Editing an antibody Fv against an Imm74 family immunity protein

Target, an Imm74 family immunity protein from Bacillales: MKIIGTSSYIKIQDFVGKSMIIEGEMIVNGFVAYKSSMTHWEEPNRHIIVSDEDRERLIKAVVEESKNKGFSIEFE

Starting Fv, numbered sequentially along each chain: VH: EVKLVESGGGLVKPGGSLKLSCTASGISLKRRAFSWVRQIPEKRLEWVASIMFYSQSAYPDSVKGRFTISRDNVRNILYLQMSSLRSEDTALYYCARFAYSDYWGQGTLVTVSS VL: DIVMTQAAFSNPVTLGTSASISCRSTKSVDENDFFNGFYWYLQKPGQSPQLLIYQNDELASGVPDRFSSSGSGTDFTLRISRVEAEDVGVYYCAQEYYVTLTFGGGTKLEIK

This is the structural model for those sequences.
Amino acid sequence: MKIIGTSSYIKIQDFVGKSMIIEGEMIVNGFVAYKSSMTHWEEPNRHIIVSDEDRERLIKAVVEESKNKGFSIEFE
Amino acid sequence: EVKLVESGGGLVKPGGSLKLSCTASGISLKRRAFSWVRQIPEKRLEWVASIMFYSQSAYPDSVKGRFTISRDNVRNILYLQMSSLRSEDTALYYCARFAYSDYWGQGTLVTVSS
Amino acid sequence: DIVMTQAAFSNPVTLGTSASISCRSTKSVDENDFFNGFYWYLQKPGQSPQLLIYQNDELASGVPDRFSSSGSGTDFTLRISRVEAEDVGVYYCAQEYYVTLTFGGGTKLEIK
């Protein structure tokens, strides 16, 4: 999983190349992401539904990847 | 509609102190990143302070130890406490929120002169 | 410290033609950095800065698609196709690197 961040969002990319914008707020050496913003994949994958199970799987993967990189990503 | 209005600028002597305010409406300061950016007239913009989600703050070396950003979440006011002011701190001070839709105030002028 | 360099003036352009504004940073944009990106702002006379481009090449809301940014690493270029009179002002590049934000010196767009 690839993660790139700004002061107001992170962009994640899964292993098949689908990407998602997740809104949130920057913290020192980290980011607080909003689960409610995980509503759709970016084009060309916008037609693929994001289920509650997908959301929880992605959250887990993002948190794990951030720990591996020494960066704190929290979800609320 | 989001609106940011700065106040508290003025003339101050070197070594002096000044506290700027930014009143926010249409957006809550609580748990949101906000910043102060200054502009020397008709010249470069310079970031000088940010306050973040947990009210942690960050500063560039040029103002670290002299400037303090803070907020009152009840009144929805962002502050910049400036001390040990120097002539190079003379600038128009904006409060701002950086997102993929930015919000900026109109600025408040600080003049540091003997 | 990050230093961003822009020319103070653009090459003068005729209305309806294209303009380009270049920016160079001492800090490369690197995909391995979680928070590292280029931004473009326009400051029209008497106004606060307004965001045009965020995160290297993304167009900000309400900005016409005749604005674009391209580049990588340390070098980015803002291109304005079909320049209009309302495009007059000073263009600033900026780089967000983690909690820090650095601005270029600004480039004044000149029209013949």
């Amino acid at each position: 999983m690839k993660i790139i961040g700004t002061s107001s969002y992170i962009k994640i990319q899964d292993f098949v190349g689908k990407s998602m914008i997740i809104e949130g707020e920057m913290i020192v050496n980290g980011f607080v992401a909003y689960k409610s913003s995980m509503t759709h994949w970016e084009e060309p994958n916008r037609h693929i539904i994001v289920s509650d199970e997908d959301r929880e799987r992605l959250i887990k993967a993002v948190v794990e990847e951030s720990k591996n990189k020494g960066f704190s990503i929290e979800f609320e | 509609e989001v609106k940011l209005v700065e106040s508290g600028g003025g003339l101050v002597k070197p070594g002096g102190s000044l506290k700027l305010s930014c009143t926010a409406s249409g957006i809550s300061l609580k748990r949101r990143a906000f910043s102060w950016v200054r502009q020397i007239p008709e010249k470069r913009l310079e970031w000088v302070a940010s306050i973040m989600f947990y009210s942690q703050s960050a500063y560039p070396d040029s103002v670290k130890g002299r400037f303090t950003i803070s907020r009152d979440n009840v009144r929805n006011i962002l502050y910049l406490q400036m001390s040990s002011l120097r002539s190079e701190d003379t600038a128009l001070y904006y409060c701002a929120r950086f997102a993929y839709s930015d919000y900026w105030g109109q600025g408040t002028l600080v003049t540091v002169s003997s | 410290d990050i230093v961003m360099t822009q020319a103070a003036f653009s090459n003068p352009v005729t209305l309806g033609t294209s303009a380009s504004i270049s920016c160079r940073s001492t800090k490369s944009v690197d995909e391995n950095d979680f928070f590292n990106g280029f931004y473009w702002y326009l400051q029209k006379p008497g106004q606060s800065p307004q965001l045009l481009i965020y995160q290297n090449d993304e167009l900000a809301s309400g900005v016409p698609d005749r604005f674009s940014s391209s580049g990588s690493g340390t070098d980015f270029t803002l291109r304005i196709s079909r320049v209009e009179a309302e495009d007059v002002g000073v263009y600033y590049c900026a780089q967000e690197y983690y909690v820090t934000l650095t601005f270029g010196g600004g480039t004044k767009l000149e029209i013949k």

All structures and outcomes here are computed predictions about the binding interface, not measurements.

1. Heavy Met52 and Phe53 together cover target Glu25 to Val28 and Val32. Is binding preserved, improved or reduced following heavy Met52Trp/Phe53Trp? Prediction: Roughly preserved, so the starting Fv remains the parent sequence. Trp52 meets target Ser7 and Glu25, and Trp53 makes a backbone hydrogen bond to Glu25. New polar contacts nearby may offset the lost hydrophobic packing.

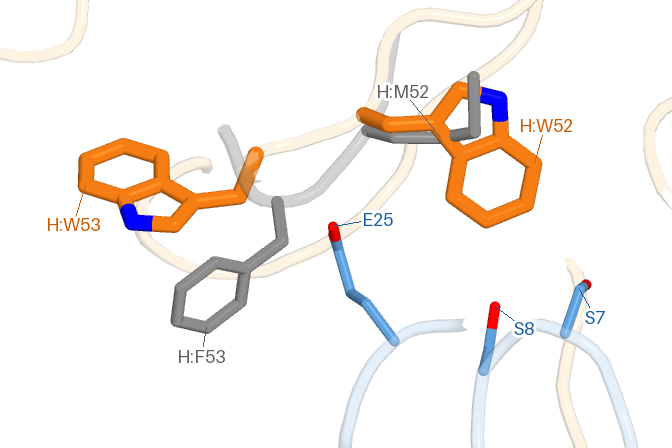
Heavy Met52Trp/Phe53Trp near target Ser7 and Glu25, with the old binder overlaid on the new pose (old side chains gray, new orange, target blue). Each close-up shows one of several predicted models, with close polar atoms joined by dashes; the description keeps to bonds found in a majority of the models.

2. Light Phe34 touches target Lys69 and Phe71 and pairs backbones with Gly5, which light Asn36 grazes. Would light Phe34Ile/Asn36Thr strengthen the grip? Prediction: No, it probably weakens it. Ile34 touches target Ile3 and Phe71 without the backbone bond, and Thr36 makes no lasting contact. Looser contact at target Gly5 may contribute.

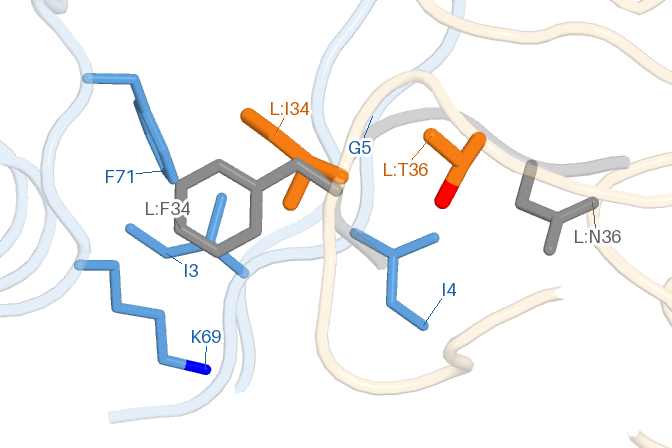
Light Phe34Ile/Asn36Thr near target Ile3, Gly5 and Phe71.

3. Heavy Arg32 rests against target Glu25, while heavy Tyr54 covers target Ile27 and Val32 and hydrogen-bonds to Glu74. What is the expected outcome of heavy Arg32His/Tyr54Ala? Prediction: Diminished binding. His32 only skims the target, Ala54 falls short, and heavy Arg31 loses its salt bridge to target Glu76. Removing both charge and ring plausibly loosens this acidic patch.

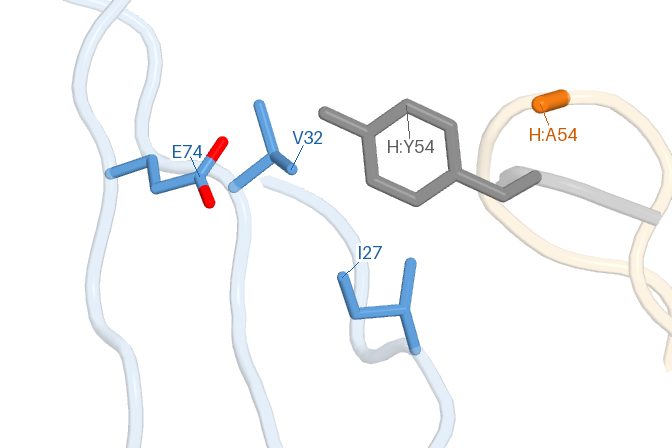
Heavy Tyr54Ala near target Ile27, Val32 and Glu74.

4. Heavy Arg32 and Phe53 both touch target Glu25. What does heavy Arg32Met/Phe53Trp do to modelled affinity? Prediction: Reduces it. Trp53 extends to target Tyr34 and Glu76, but Met32 hardly reaches Glu25. The extra packing may not repay losing a positive charge beside acidic residues.

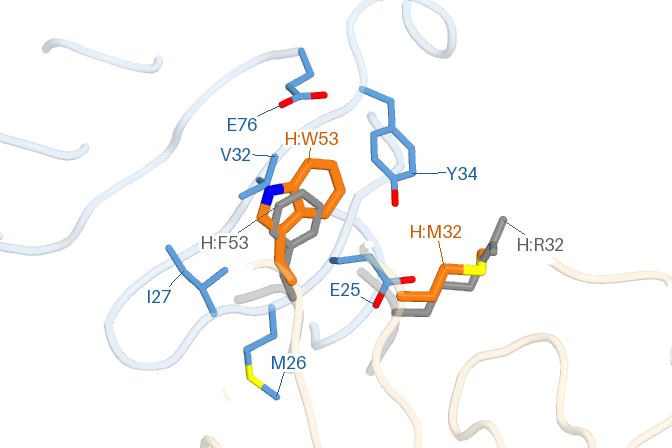
Heavy Arg32Met/Phe53Trp near target Glu25, Tyr34 and Glu76.

5. Heavy Arg31 forms a salt bridge with target Glu76, and light Phe34 touches target Lys69 and Phe71. Is heavy Arg31His with light Phe34Ile likely to hurt? Prediction: No, the interaction stays about the same. His31 leans on target Tyr34, while Ile34 meets target Ile3, Ile4 and Lys69 and keeps the Gly5 backbone bond. New packing may balance the lost bridge.

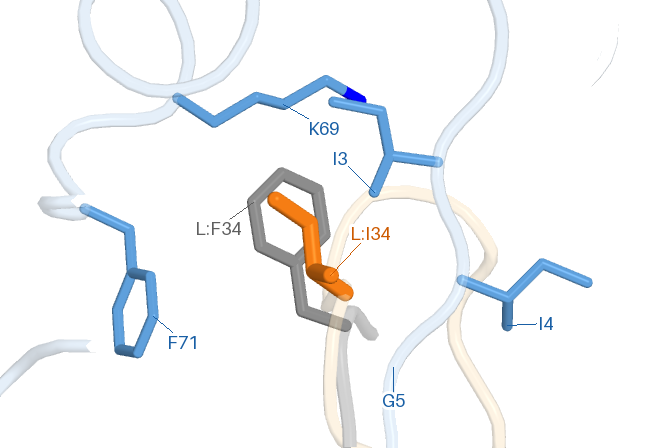
Light Phe34Ile near target Ile3, Ile4 and Lys69.

6. Heavy Phe53 covers target Glu25, Ile27 and Val32, and light Asn36 grazes target Gly5. Is binding preserved, improved or reduced following heavy Phe53Arg with light Asn36Tyr? Prediction: Improved, and this candidate becomes the parent sequence. Arg53 keeps that packing, forms salt bridges with target Glu25 and Glu76, and hydrogen-bonds to Tyr34 and the Met26 backbone. Light Tyr36 touches target Ile4 and pairs backbones with Gly5. Both charge matching and backbone pairing could help.

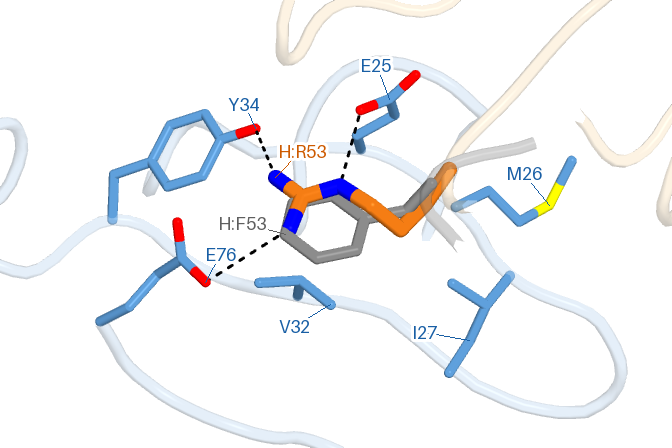
Heavy Phe53Arg near target Glu25, Tyr34 and Glu76.

7. Light Phe34 now touches target Ile3, Phe71 and Ile73, and light Phe35 touches target Gly5, Thr6, Met26, Gly30 and Phe31. Would light Phe34Gln/Phe35Tyr strengthen the grip? Prediction: No, it weakens it. Gln34 shifts its packing to target Lys69, and Tyr35 trades target Gly30 and Phe31 for Phe71. The hydroxyl may suit this largely nonpolar patch poorly.

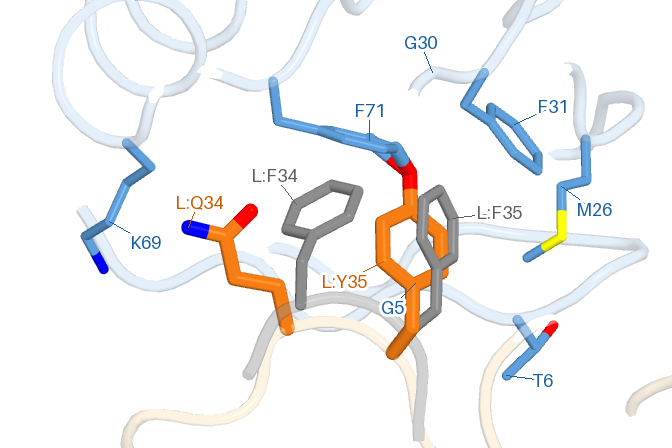
Light Phe34Gln/Phe35Tyr near target Met26, Phe31 and Phe71.

8. Heavy Ala33 sits against target Ser7, and light Tyr98 brushes target Met26. What is the expected outcome of heavy Ala33Tyr with light Tyr98Lys? Prediction: Diminished binding. Tyr33 adds contact with target Met26, Lys98 stays peripheral, and heavy Arg53 loses its backbone bond to Met26. The larger ring may crowd that pairing.

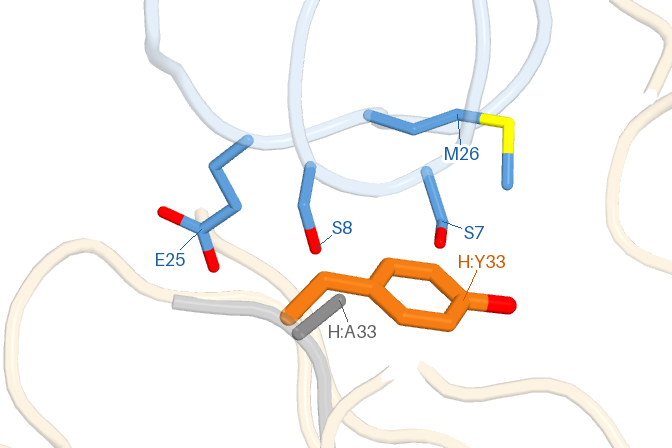
Heavy Ala33Tyr near target Ser7 and Met26.

9. Light Phe34 touches target Ile3, Phe71 and Ile73, while light Gly37 has no stable partner. What does light Phe34Gln/Gly37Asp do to modelled affinity? Prediction: Raises it, giving a new parent sequence. Gln34 retains target Phe71 and the Gly5 backbone bond, while Asp37 meets target Thr6 and hydrogen-bonds to Tyr9. Since candidate 7 also carries Gln34, Asp37 seems the likelier contributor.

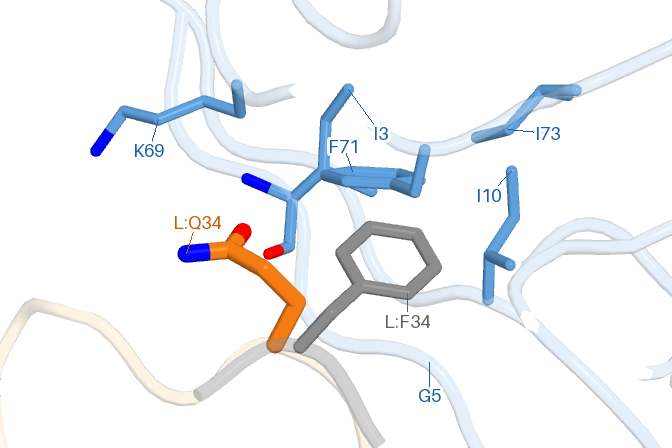
Light Phe34Gln near target Ile3, Gly5 and Phe71.

10. Heavy Arg53 bridges target Glu25 and Glu76, and light Glu96 hydrogen-bonds to target Ser7. Is heavy Arg53Lys with light Glu96Thr likely to hurt? Prediction: Yes, badly. Lys53 keeps only the Glu76 bridge, and Thr96 loses the Ser7 bonds. Lysine lacks arginine's broad charged head and threonine lacks glutamate's reach, so either could be responsible.

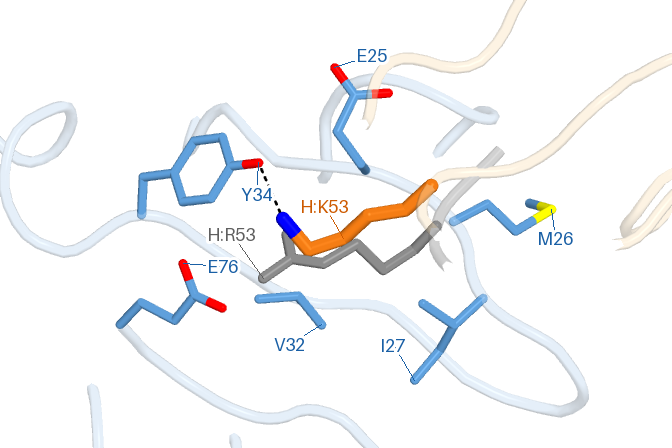
Heavy Arg53Lys near target Glu25 and Glu76.

11. Heavy Ala99 skims target Ser8 and Tyr9, and light Gln34 contacts target Gly5 and Phe71. Is binding preserved, improved or reduced following heavy Ala99Gln with light Gln34Ile? Prediction: Greatly reduced. Both pack more extensively, but heavy Arg53 loses its target Glu25 bridge and heavy Tyr54 its Glu74 bond. Candidate 5 tolerates Ile34, so Gln99's bulk is the stronger suspect.

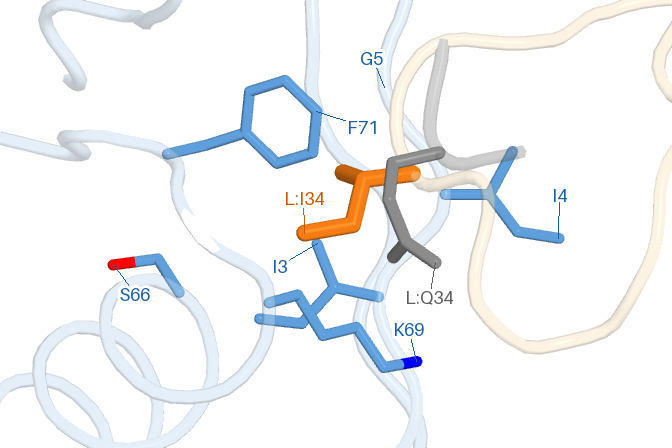
Light Gln34Ile near target Ile3, Lys69 and Phe71.

12. Heavy Arg31 engages target Tyr34 and Glu76, and light Asp37 engages target Thr6 and Tyr9. What is the expected outcome of heavy Arg31Glu with light Asp37Glu? Prediction: Sharply diminished binding. Glu37 keeps aspartate's contacts, whereas Glu31 puts a negative charge beside target Glu76. Repulsion replacing a salt bridge is the likely cause.

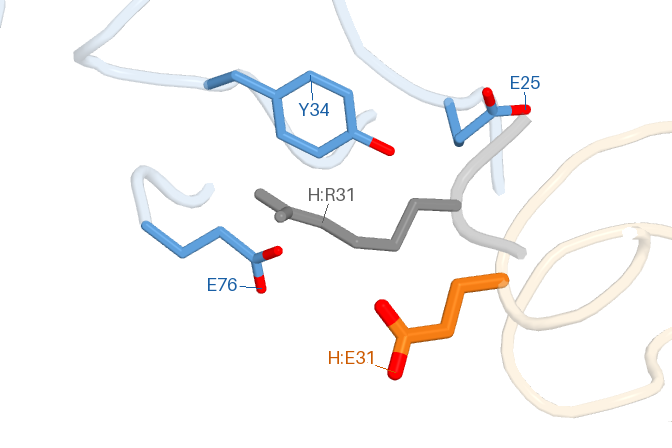
Heavy Arg31Glu near target Tyr34 and Glu76.

13. Heavy Met52 lies against target Met26 and Ile27, and heavy Ala99 skims target Ser8 and Tyr9. Would heavy Met52Phe/Ala99Ser strengthen the grip? Prediction: Yes, and this candidate becomes the parent sequence. Phe52 touches only target Met26, and Ser99 remains marginal. The contacts do not explain the gain.

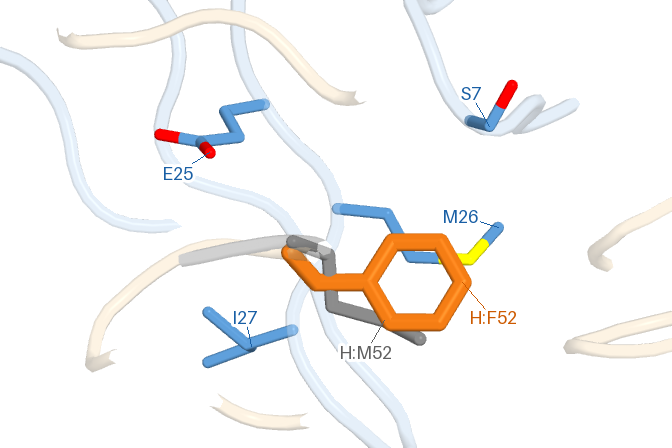
Heavy Met52Phe near target Met26 and Ile27.

14. Heavy Ile51 has no lasting target contact, while heavy Tyr54 engages target Ile27 and Glu74. What does heavy Ile51Val/Tyr54Asp do to modelled affinity? Prediction: Reduces it greatly. Neither new residue holds the target, and heavy Arg53 loses its target Glu25 bridge and Tyr34 bond. A short, negative side chain probably suits this acidic surface poorly.

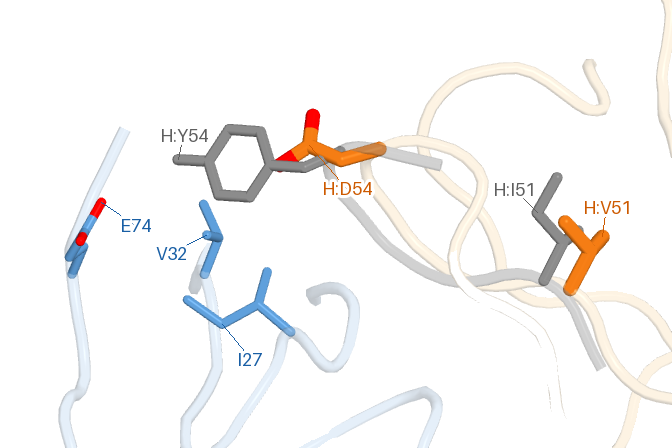
Heavy Ile51Val/Tyr54Asp near target Ile27 and Glu74.

15. Heavy Tyr54 engages target Ile27 and Glu74, and light Tyr98 brushes target Met26 and Asn29. Is heavy Tyr54Arg with light Tyr98Leu likely to hurt? Prediction: Yes, it hurts. Leu98 stays peripheral. Arg54 forms a salt bridge with target Glu74 but leaves Ile27, and heavy Arg53 loses its target Glu25 bridge. Charge alone may not replace the ring.

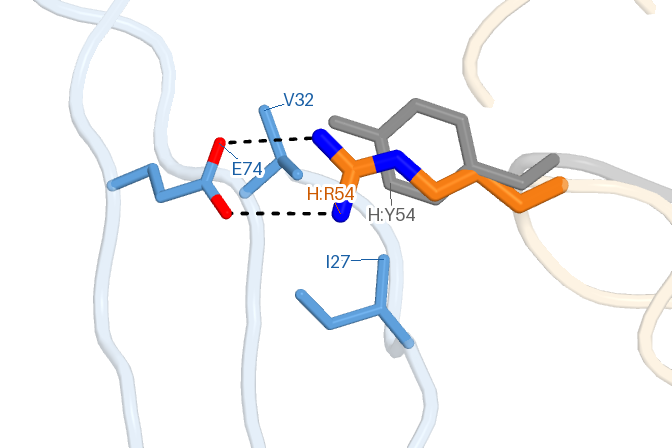
Heavy Tyr54Arg near target Ile27 and Glu74.

16. Heavy Gln56 touches target Ile27 and hydrogen-bonds to the Val28 backbone, while light Glu96 holds target Ser7. Is binding preserved, improved or reduced following heavy Gln56Tyr with light Glu96Thr? Prediction: Greatly reduced. Tyr56 covers target Met26 to Val28 without the hydrogen bond, and Thr96 disengages. Both candidates carrying Thr96 fall steeply, suggesting that the Ser7 bonds matter, though neither isolates them.

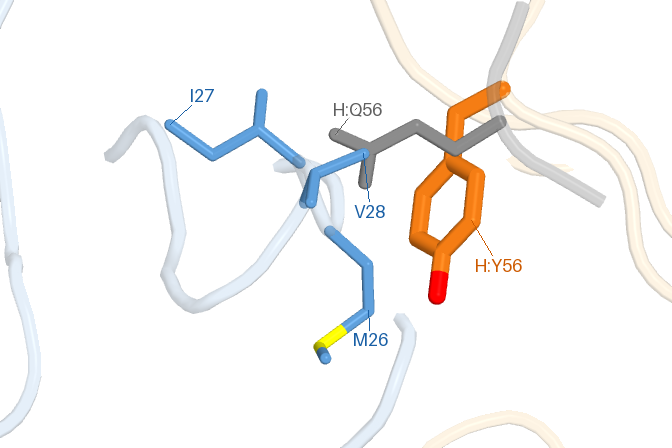
Heavy Gln56Tyr near target Met26, Ile27 and Val28.

Candidate 13 is the best overall and is predicted to bind far better than the start. It carries heavy Met52Phe/Phe53Arg/Ala99Ser and light Phe34Gln/Asn36Tyr/Gly37Asp.

Final Fv: VH: EVKLVESGGGLVKPGGSLKLSCTASGISLKRRAFSWVRQIPEKRLEWVASIFRYSQSAYPDSVKGRFTISRDNVRNILYLQMSSLRSEDTALYYCARFSYSDYWGQGTLVTVSS VL: DIVMTQAAFSNPVTLGTSASISCRSTKSVDENDQFYDFYWYLQKPGQSPQLLIYQNDELASGVPDRFSSSGSGTDFTLRISRVEAEDVGVYYCAQEYYVTLTFGGGTKLEIK

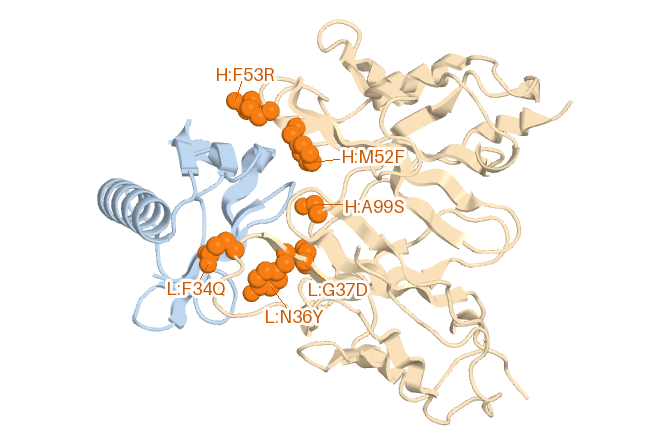
The final complex, with the target pale blue, the binder pale orange and changed side chains as orange spheres.

On the heavy chain, the predictions favor arginines at 31 and 53 facing target Glu76, with Arg53 also bridging target Glu25. They favor keeping heavy Arg32, and heavy Tyr54 for combining packing on target Ile27 with a hydrogen bond to Glu74. Small residues appear to suit heavy 33 and 99, with Phe52 favored together with Ser99.

On the light chain, they favor backbone pairing from 34 and 36 to target Gly5, a nonpolar ring at 35, Asp37 bonding to target Tyr9, and Glu96 reaching target Ser7. They argue against acids at heavy 31 or 54, a shorter residue at light 96, and bulk that gains packing at the expense of these polar contacts. Because the edits come in pairs, each single-position preference remains an inference.